Biochemist: The target is a VapC family toxin of a type II toxin-antitoxin system from Synechococcaceae: MKLLLDSHVLLWWWCCPALLSSKVQALLQALDQPVVVSAATLWELSRAVENGELPELAPVVWELPQLVLDEGFAILAIHAQHSLLAGQWHTRGKHPQPDAADRCLLAQAQSEGLSLVSSDLALRGHGVPVIW

The starting nanobody, numbered sequentially along its chain, is: QVQLVESGGGLVQAGGSLRLSCGASGTFSDISIVGWYRQASGKQRELVASIFLRGGGLYADSVKGRFTISRDNAKNTVYLQMNSLKPEDTAVYYCKALILTYENSYHYWGQGTQVTVSS

Structure prediction before any mutation:
């Protein structure tokens, strides 16, 4: 089983692990399962630094990939087929609907056979396993 | 709501040291990220150092190797150890807390403490 982290999960792991479920905390601490962080998550964090939501991370923004690797996690690039699948992502039941970044994560998880780690209800019911 | 209180500022000779403290109180006991900022007279406020719970200290280039940020989670207090101080370090120093929740982020600023480095 390979785990793909939602962007909030990586941020909370670094900054406020108490927001993670006890199950998720144990998974990230043990690392018995491969843990993957999407390049889309790095884009979201970089944007949050630039737009003033996370200015305290500005000194490290260019080192975020190394910080991910230092945790024992891997980085998943966004391939063209991930982007195309995300763009064509069909949603049933219109609420809650995943946003564009979440559709990229869903597409990557489906294409690569990953289980998504997230507390976000919008990610459930899309044919991708969601752990919380 | 969180109240932040800085302390430890003062007058020091160039080459000397000071230790700043930022204590937090109020509704939230855990702070996700703390930053130290400074504002010299006539200048924009700038980030000096920051720390998050699982991370080490992050530093502006101008202070790397001289300043060290640290955190005492039991006291919910963050320290900035400032060594090898230079006159250009003269500024009002502010701590800033960022508190993350499931739904929001909250930003809190202290009132500031003056640091003056004489030549």
């Amino acid at each position: 089983m390979k785990l793909l982290l939602d962007s909030h999960v990586l941020l909370w792991w670094w900054c406020c692990p108490a927001l993670l479920s006890s199950k998720v905390q144990a998974l990230l601490q043990a690392l018995d399962q491969p843990v993957v962080v999407s390049a889309a998550t790095l884009w979201e964090l970089s944007r949050a630094v630039e737009n003033g939501e996370l200015p305290e991370l500005a000194p490290v923004v260019w080192e975020l990939p190394q910080l991910v690797l230092d945790e024992g996690f891997a980085i998943l690039a966004i391939h063209a087929q991930h982007s195309l699948l995300a763009g064509q992502w069909h949603t049933r039941g219109k609420h809650p609907q995943p946003d564009a970044a979440d559709r990229c994560l869903l597409a990557q998880a489906q294409s690569e056979g990953l289980s998504l780690v997230s507390s976000d209800l919008a990610l459930r019911g899309h044919g991708v396993p969601v752990i919380w | 709501q969180v109240q932040l209180v800085e302390s430890g500022g003062g007058l020091v000779q160039a080459g000397g040291s000071l230790r700043l403290s930022c204590g937090a109180s109020g509704t939230f006991s855990d702070i996700s990220i703390v930053g130290w900022y400074r504002q010299a007279s006539g200048k924009q406020r700038e980030l000096v150092a920051s720390i998050f719970l699982r991370g080490g200290g992050l530093y502006a280039d101008s202070v790397k190797g001289r300043f060290t940020i640290s955190r005492d989670n039991a006291k919910n207090t963050v320290y900035l150890q400032m060594n090898s101080l230079k006159p250009e370090d003269t500024a009002v120093y502010y701590c800033k807390a960022l508190i993350l929740t499931y739904e929001n982020s909250y930003h809190y600023w202290g009132q500031g403490t003056q640091v003056t480095v004489s030549s």

Structural biologist: Every structure and every verdict on binding here comes from computation rather than experiment.

Biochemist: Does the nanobody's Leu53Asn/Tyr102His mutant hold the target more tightly?

Structural biologist: Yes, by prediction, so it becomes the parent, the design to build on and beat. In CDR2, Asn53 lies against the target's Cys15 and Pro17, as leucine does. In CDR3, His102 keeps tyrosine's packing on target Trp12 and Leu19 and its hydrogen bond to the Leu19 backbone. These unchanged contacts don't explain the gain.

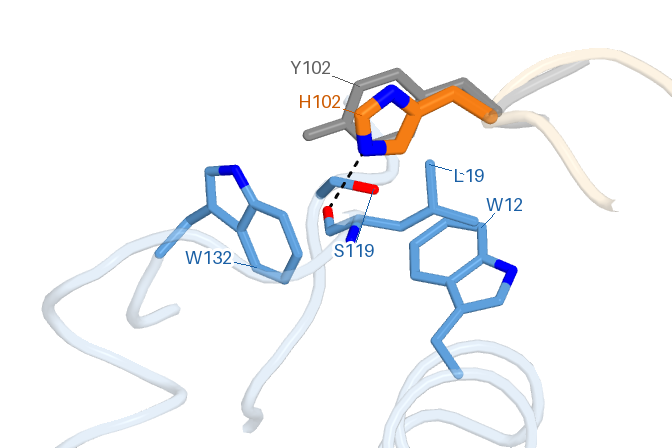
Tyr102His near target Trp12 and Leu19, with the old side chain gray, the new one orange and target residues blue. In every panel, a dashed line is a polar contact in that particular model; only those that persist from model to model count as bonds in the text.

Biochemist: Is the effect of Ser50Ile/Asn53Ser/Leu58Val/Thr101Trp on affinity positive, negative or null?

Structural biologist: Strongly negative in the prediction, with no reliable pose. The parent's Ser50, in CDR2, hydrogen-bonds to the backbone of target Glu56. Isoleucine has no hydroxyl to offer, but any of the substitutions could be responsible.

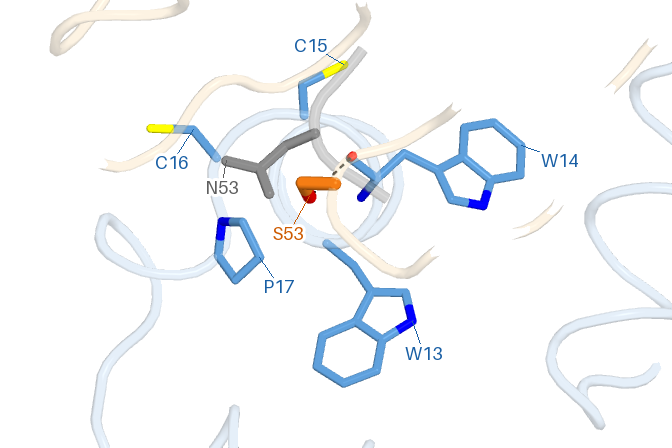
Asn53Ser near target Cys15 and Pro17.

Biochemist: After Ile31Leu/Gly56Leu/Leu98Lys/Leu100Tyr, does binding go down?

Structural biologist: No, predicted binding rises, and this is the new parent. Unlike leucine, Lys98 in CDR3 forms a salt bridge with target Glu56 and a hydrogen bond to the Glu53 backbone. Leu56 reaches target Leu67, which glycine cannot, and Tyr100 trades target Leu11 for Cys15 and Cys16. Leu31 only grazes the target. Charge pairing and added nonpolar contact plausibly help, though their shares are unknown.

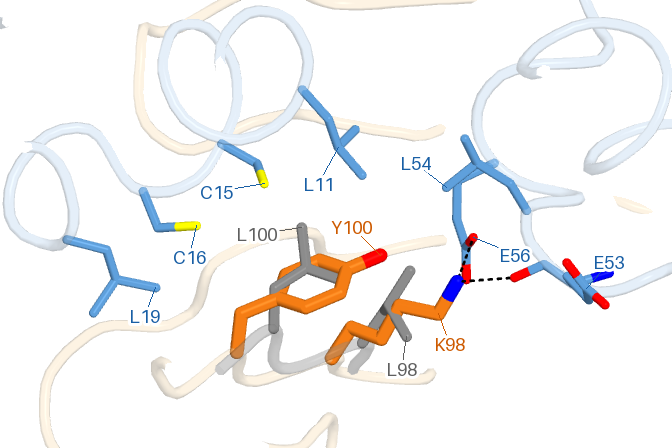
Leu100Tyr and Leu98Lys near target Cys15, Cys16, Glu53 and Glu56.

Biochemist: Does Ser32Thr/Ser50Asn tighten the grip?

Structural biologist: Apparently not; the modelled grip is far looser, and no trustworthy pose emerges. The parent's Ser32, in CDR1, rests against target Cys15 and Cys16, and Ser50 against Glu56. Both replacements are larger, so crowding is possible.

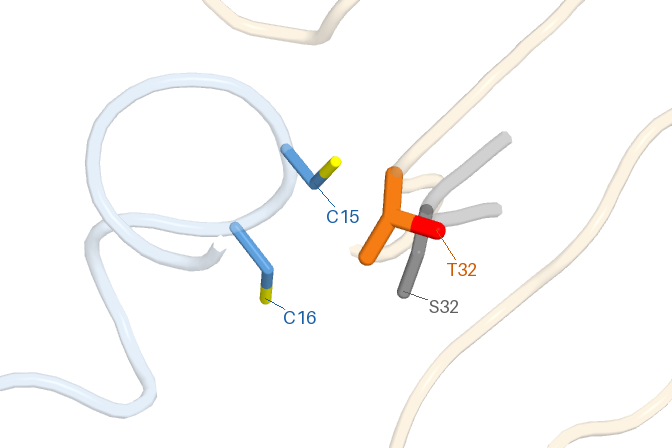
Ser32Thr beside target Cys15 and Cys16.

Biochemist: Which way does Ser32Thr/Ser50Leu/Phe52Leu/Leu56Asp move affinity?

Structural biologist: Sharply down, as computed, and the placement is again uncertain. The parent's Phe52 nestles among target Trp14, Cys15, Glu56 and Leu57. Losing that ring could hurt, as could losing the Ser50 hydroxyl or putting a charge beside target Leu67.

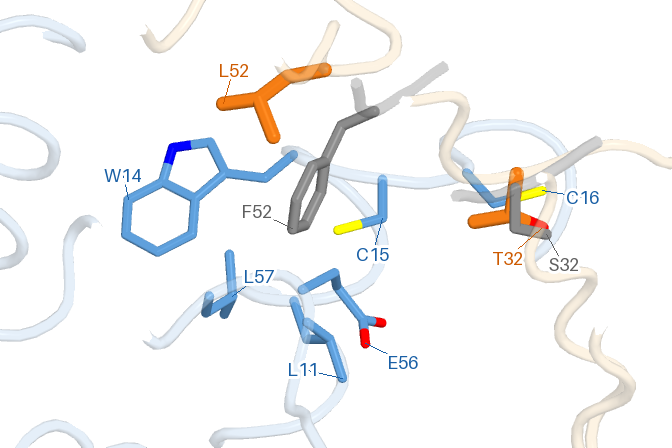
Phe52Leu and Ser32Thr near target Trp14, Cys15 and Leu57.

Biochemist: Does binding fall with Ser50Asn alone?

Structural biologist: Yes, it is predicted to fall. Asn50 keeps the hydrogen bond to target Glu56, but the binder's Leu47 loses Glu56, Leu58 loses Pro59, and Lys98 loses its bond to Glu53. The larger side chain seems to nudge its neighbours out of place.

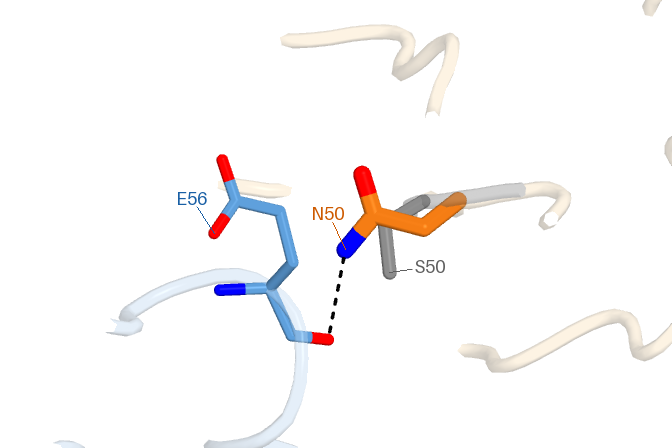
Ser50Asn beside target Glu56.

Biochemist: Does the Leu31Lys/Leu58Tyr mutant hold on better?

Structural biologist: No, its predicted hold is much weaker, with no dependable pose. The parent's Leu58, in CDR2, sits against target Leu57, Pro59 and Val60. Tyrosine may be too large for that nonpolar patch, though the new charge at binder position 31 could also contribute.

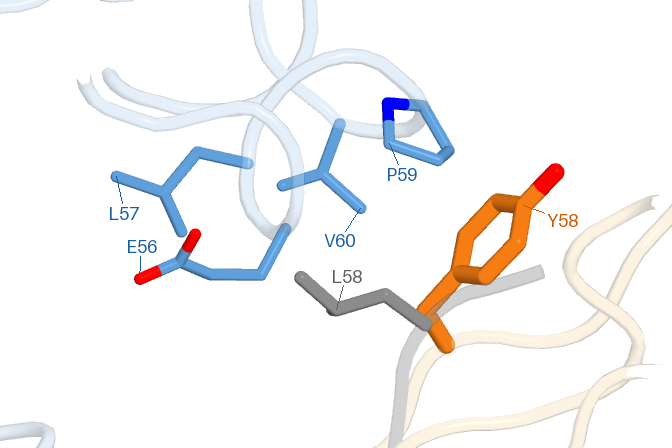
Leu58Tyr near target Leu57, Pro59 and Val60.

Biochemist: Is Arg54Trp positive, negative or neutral?

Structural biologist: Strongly negative for predicted affinity. Arg54, in CDR2, lies along target Trp13, Trp14 and Pro17, makes a backbone hydrogen bond with Trp14, and forms a salt bridge with Glu71. Tryptophan keeps only the packing on Trp13 and Trp14, and the binder's Leu56 also leaves Leu67. The site apparently needs arginine's long reach and charged tip.

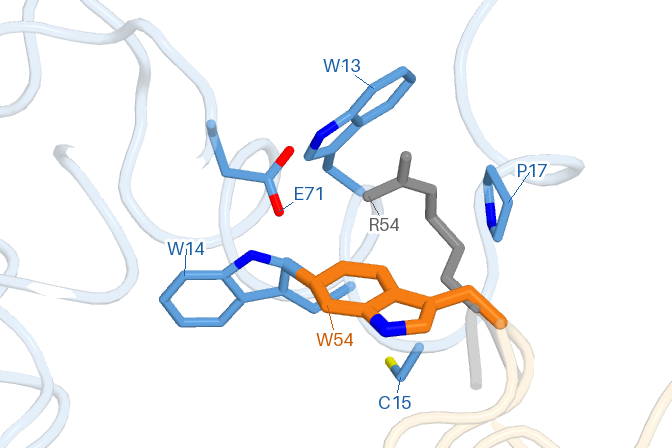
Arg54Trp near target Trp13, Trp14 and Glu71.

Biochemist: Does Ser32Thr/Asn53Asp/Tyr59Ala/Lys96Arg weaken binding?

Structural biologist: Yes, greatly, in the model. Yet Thr32 still meets target Cys15 and Cys16, Arg96 keeps the salt bridge to Glu56, and Asp53 adds a backbone hydrogen bond with Cys15. Binder position 59 only brushes the target either way. The contacts don't account for this loss.

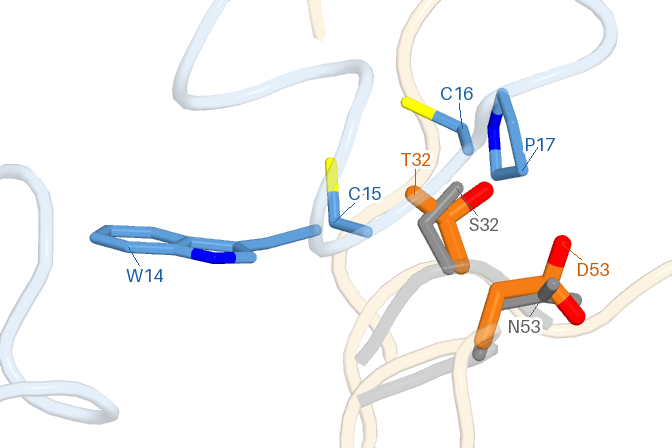
Asn53Asp and Ser32Thr near target Cys15, Cys16 and Pro17.

Biochemist: Is the hold any firmer with Ser32Tyr/Ile33Leu/Tyr59Val/Tyr100Trp?

Structural biologist: No, it is expected to be far weaker. Trp100 additionally reaches target Leu11 and Leu54, and Leu33 keeps isoleucine's contacts with Cys15 and Glu56. However, Tyr32 loses serine's close fit against the cysteines, and Lys98 loses its salt bridge. Extra bulk may be disturbing the fit.

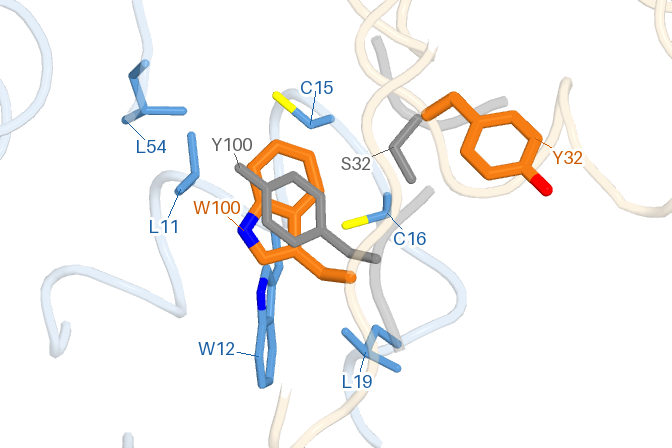
Tyr100Trp and Ser32Tyr near target Leu11, Cys15, Cys16 and Leu54.

Biochemist: What is the effect of Lys98Asn/Tyr100Phe?

Structural biologist: Negative for computed affinity. Asn98 hydrogen-bonds to target Glu56 but gives up the salt bridge and the bond to Glu53, while Phe100 swaps target Cys16 for Leu11. A short, neutral amide may be a poor stand-in for lysine, although the missing tyrosine hydroxyl could matter too.

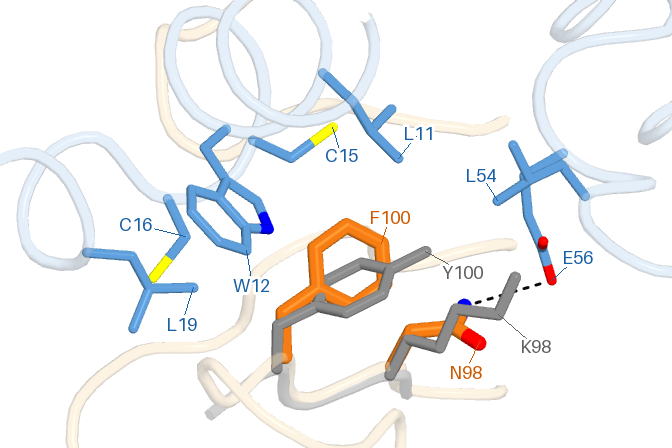
Tyr100Phe and Lys98Asn near target Leu11, Cys15 and Glu56.

Biochemist: Does binding drop after Leu31Thr?

Structural biologist: Yes, the prediction drops. Both side chains at this CDR1 position only skim target Cys15, so the contacts offer no explanation.

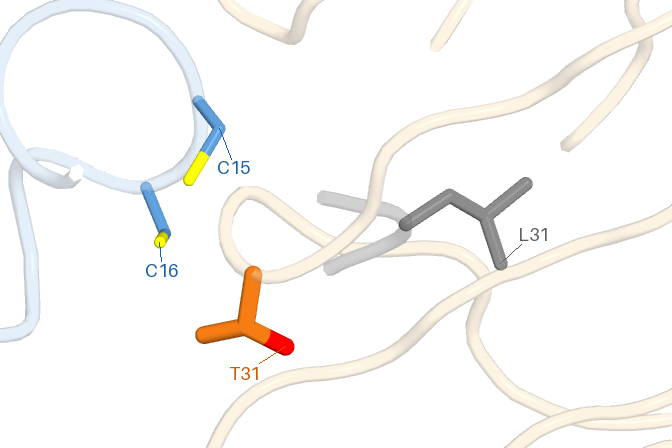
Leu31Thr near target Cys15 and Cys16, with the old binder laid onto the new pose.

Biochemist: Does Ile33Thr/Phe52Leu/Asn53Lys/Tyr100Trp bind more tightly?

Structural biologist: No, predicted binding is far poorer, and the pose is unresolved. In the parent, all these positions touch target Cys15, so reshaping them together may spoil the fit around it.

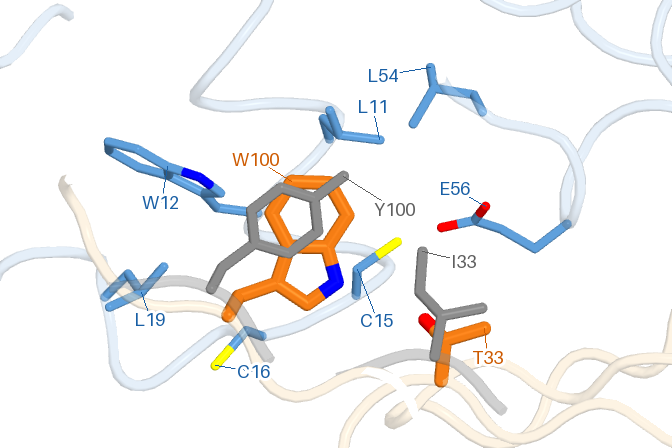
Tyr100Trp and Ile33Thr near target Cys15, Cys16 and Glu56.

Biochemist: Does Asn53Thr help, hurt or do nothing?

Structural biologist: It hurts predicted affinity. Thr53 keeps the packing on target Cys15 and Pro17 and adds a hydrogen bond to the Cys15 backbone. The contacts leave the decline unexplained; an extra bond is no guarantee of improvement.

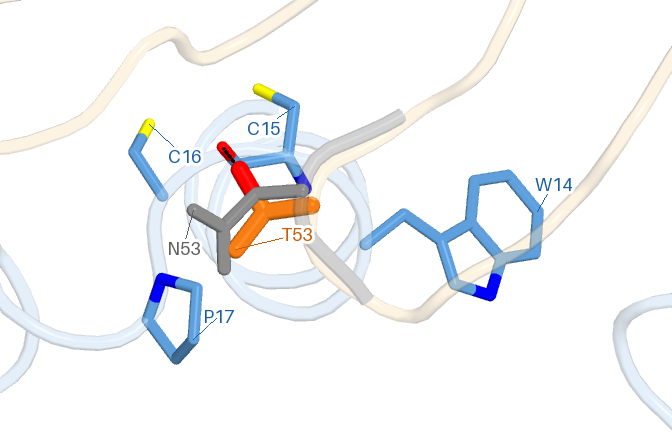
Asn53Thr near target Cys15 and Pro17.

Biochemist: Does binding go down with Leu58Val alone?

Structural biologist: No, modelled binding goes up, making this the parent. Val58 gives up target Leu57 but stays against Pro59 and Val60. A compact nonpolar side chain may sit more comfortably there. That suggests the earlier mutant containing Leu58Val suffered from its other substitutions.

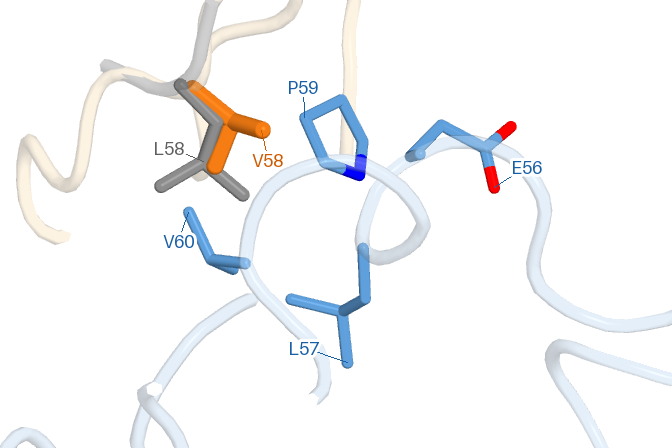
Leu58Val near target Leu57, Pro59 and Val60.

Biochemist: Does Phe52Trp/Asn53Tyr/Tyr59Ser/Tyr100Arg strengthen the hold?

Structural biologist: No, the predicted hold weakens greatly. Trp52 gains target Leu11 and Tyr53 a backbone hydrogen bond with Trp14, but Arg100 loses Cys15. The binder's Ser50 also loses its bond to Glu56, and framework Leu47 leaves Glu56 and Pro59. The larger rings may pry that side away.

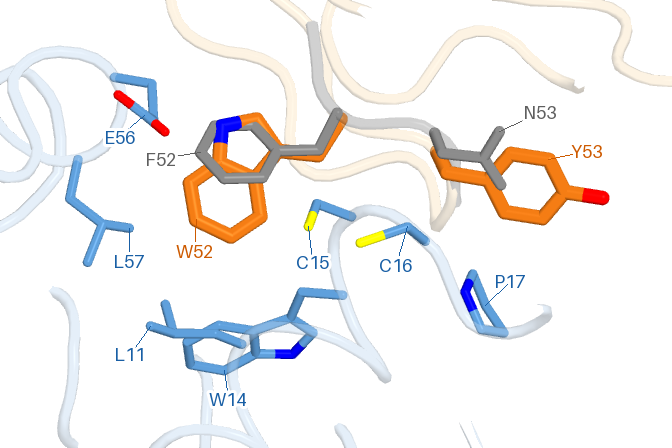
Phe52Trp and Asn53Tyr near target Leu11, Trp14, Cys15 and Pro17.

Biochemist: Is the effect of Lys96Pro positive, negative or null?

Structural biologist: About null, by prediction, so the parent stays. Proline at this CDR3 position loses the salt bridge to target Glu56 and makes no lasting contact. Perhaps Lys98 is partner enough for that charge.

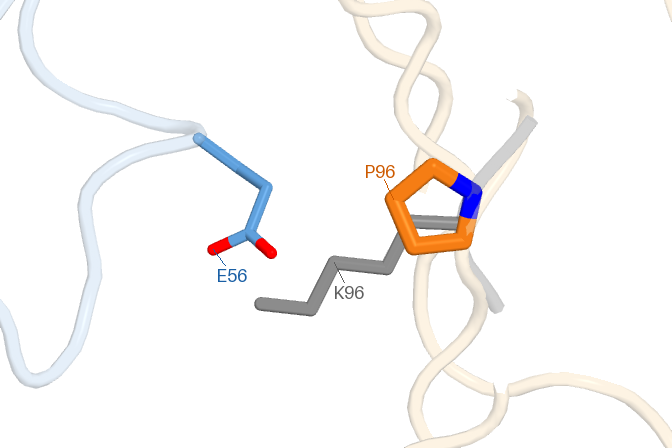
Lys96Pro near target Glu56.

Biochemist: After His102Ile, does binding decline?

Structural biologist: No, predicted binding stays roughly level, and the parent is kept. Isoleucine only brushes target Trp12 and Leu19 and loses the hydrogen bond to Leu19, so those contacts appear dispensable.

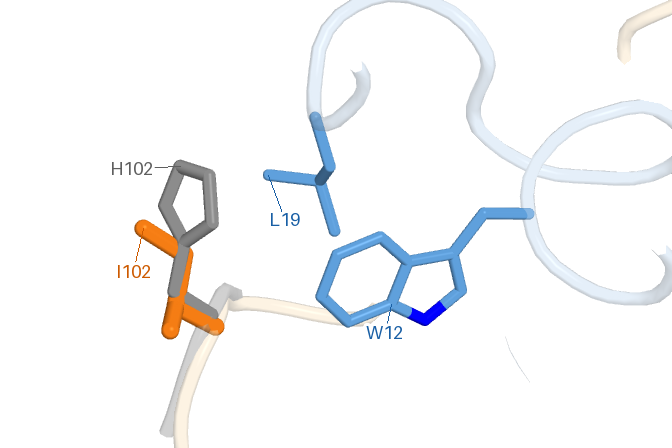
His102Ile near target Trp12 and Leu19.

Biochemist: Which design comes out best overall?

Structural biologist: The one carrying Ile31Leu/Leu53Asn/Gly56Leu/Leu58Val/Leu98Lys/Leu100Tyr/Tyr102His. It has a confidently modelled interface and is predicted to bind far better than the start: QVQLVESGGGLVQAGGSLRLSCGASGTFSDLSIVGWYRQASGKQRELVASIFNRGLGVYADSVKGRFTISRDNAKNTVYLQMNSLKPEDTAVYYCKAKIYTHENSYHYWGQGTQVTVSS

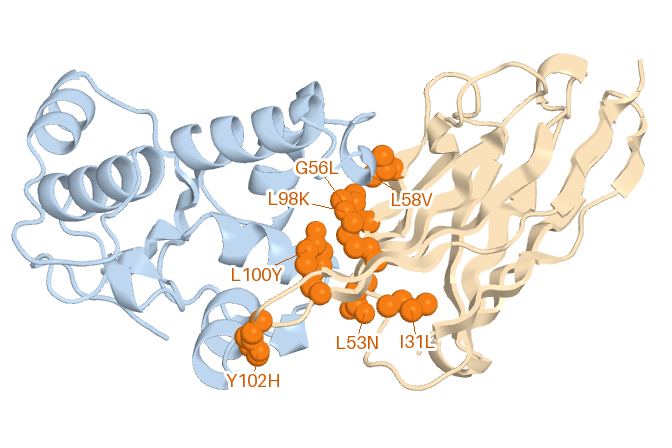
The final complex, with the target pale blue, the binder pale orange and side chains that differ from the start as orange spheres.

Biochemist: What does this target want from a binder?

Structural biologist: The predictions favor a close fit to two target stretches, Trp13 to Pro17 and Glu53 to Val60, with positive charges facing Glu56 and Glu71. Single substitutions give the clearest support, all for binder residues: long, charged Arg54, small Ser50, compact Val58, and both Asn53 and Leu31 over threonine. Evidence from combined substitutions also favors small Ser32, aromatic Phe52 and Tyr100 around target Cys15, Lys98 against Glu56, and nonpolar Leu56 against Leu67. Binder positions 96 and 102 look more tolerant.

The predictions argue against trading away Arg54, enlarging Ser50 and, less certainly, crowding the target's cysteines with bigger rings. They favor preserving the existing fit over simply adding contacts.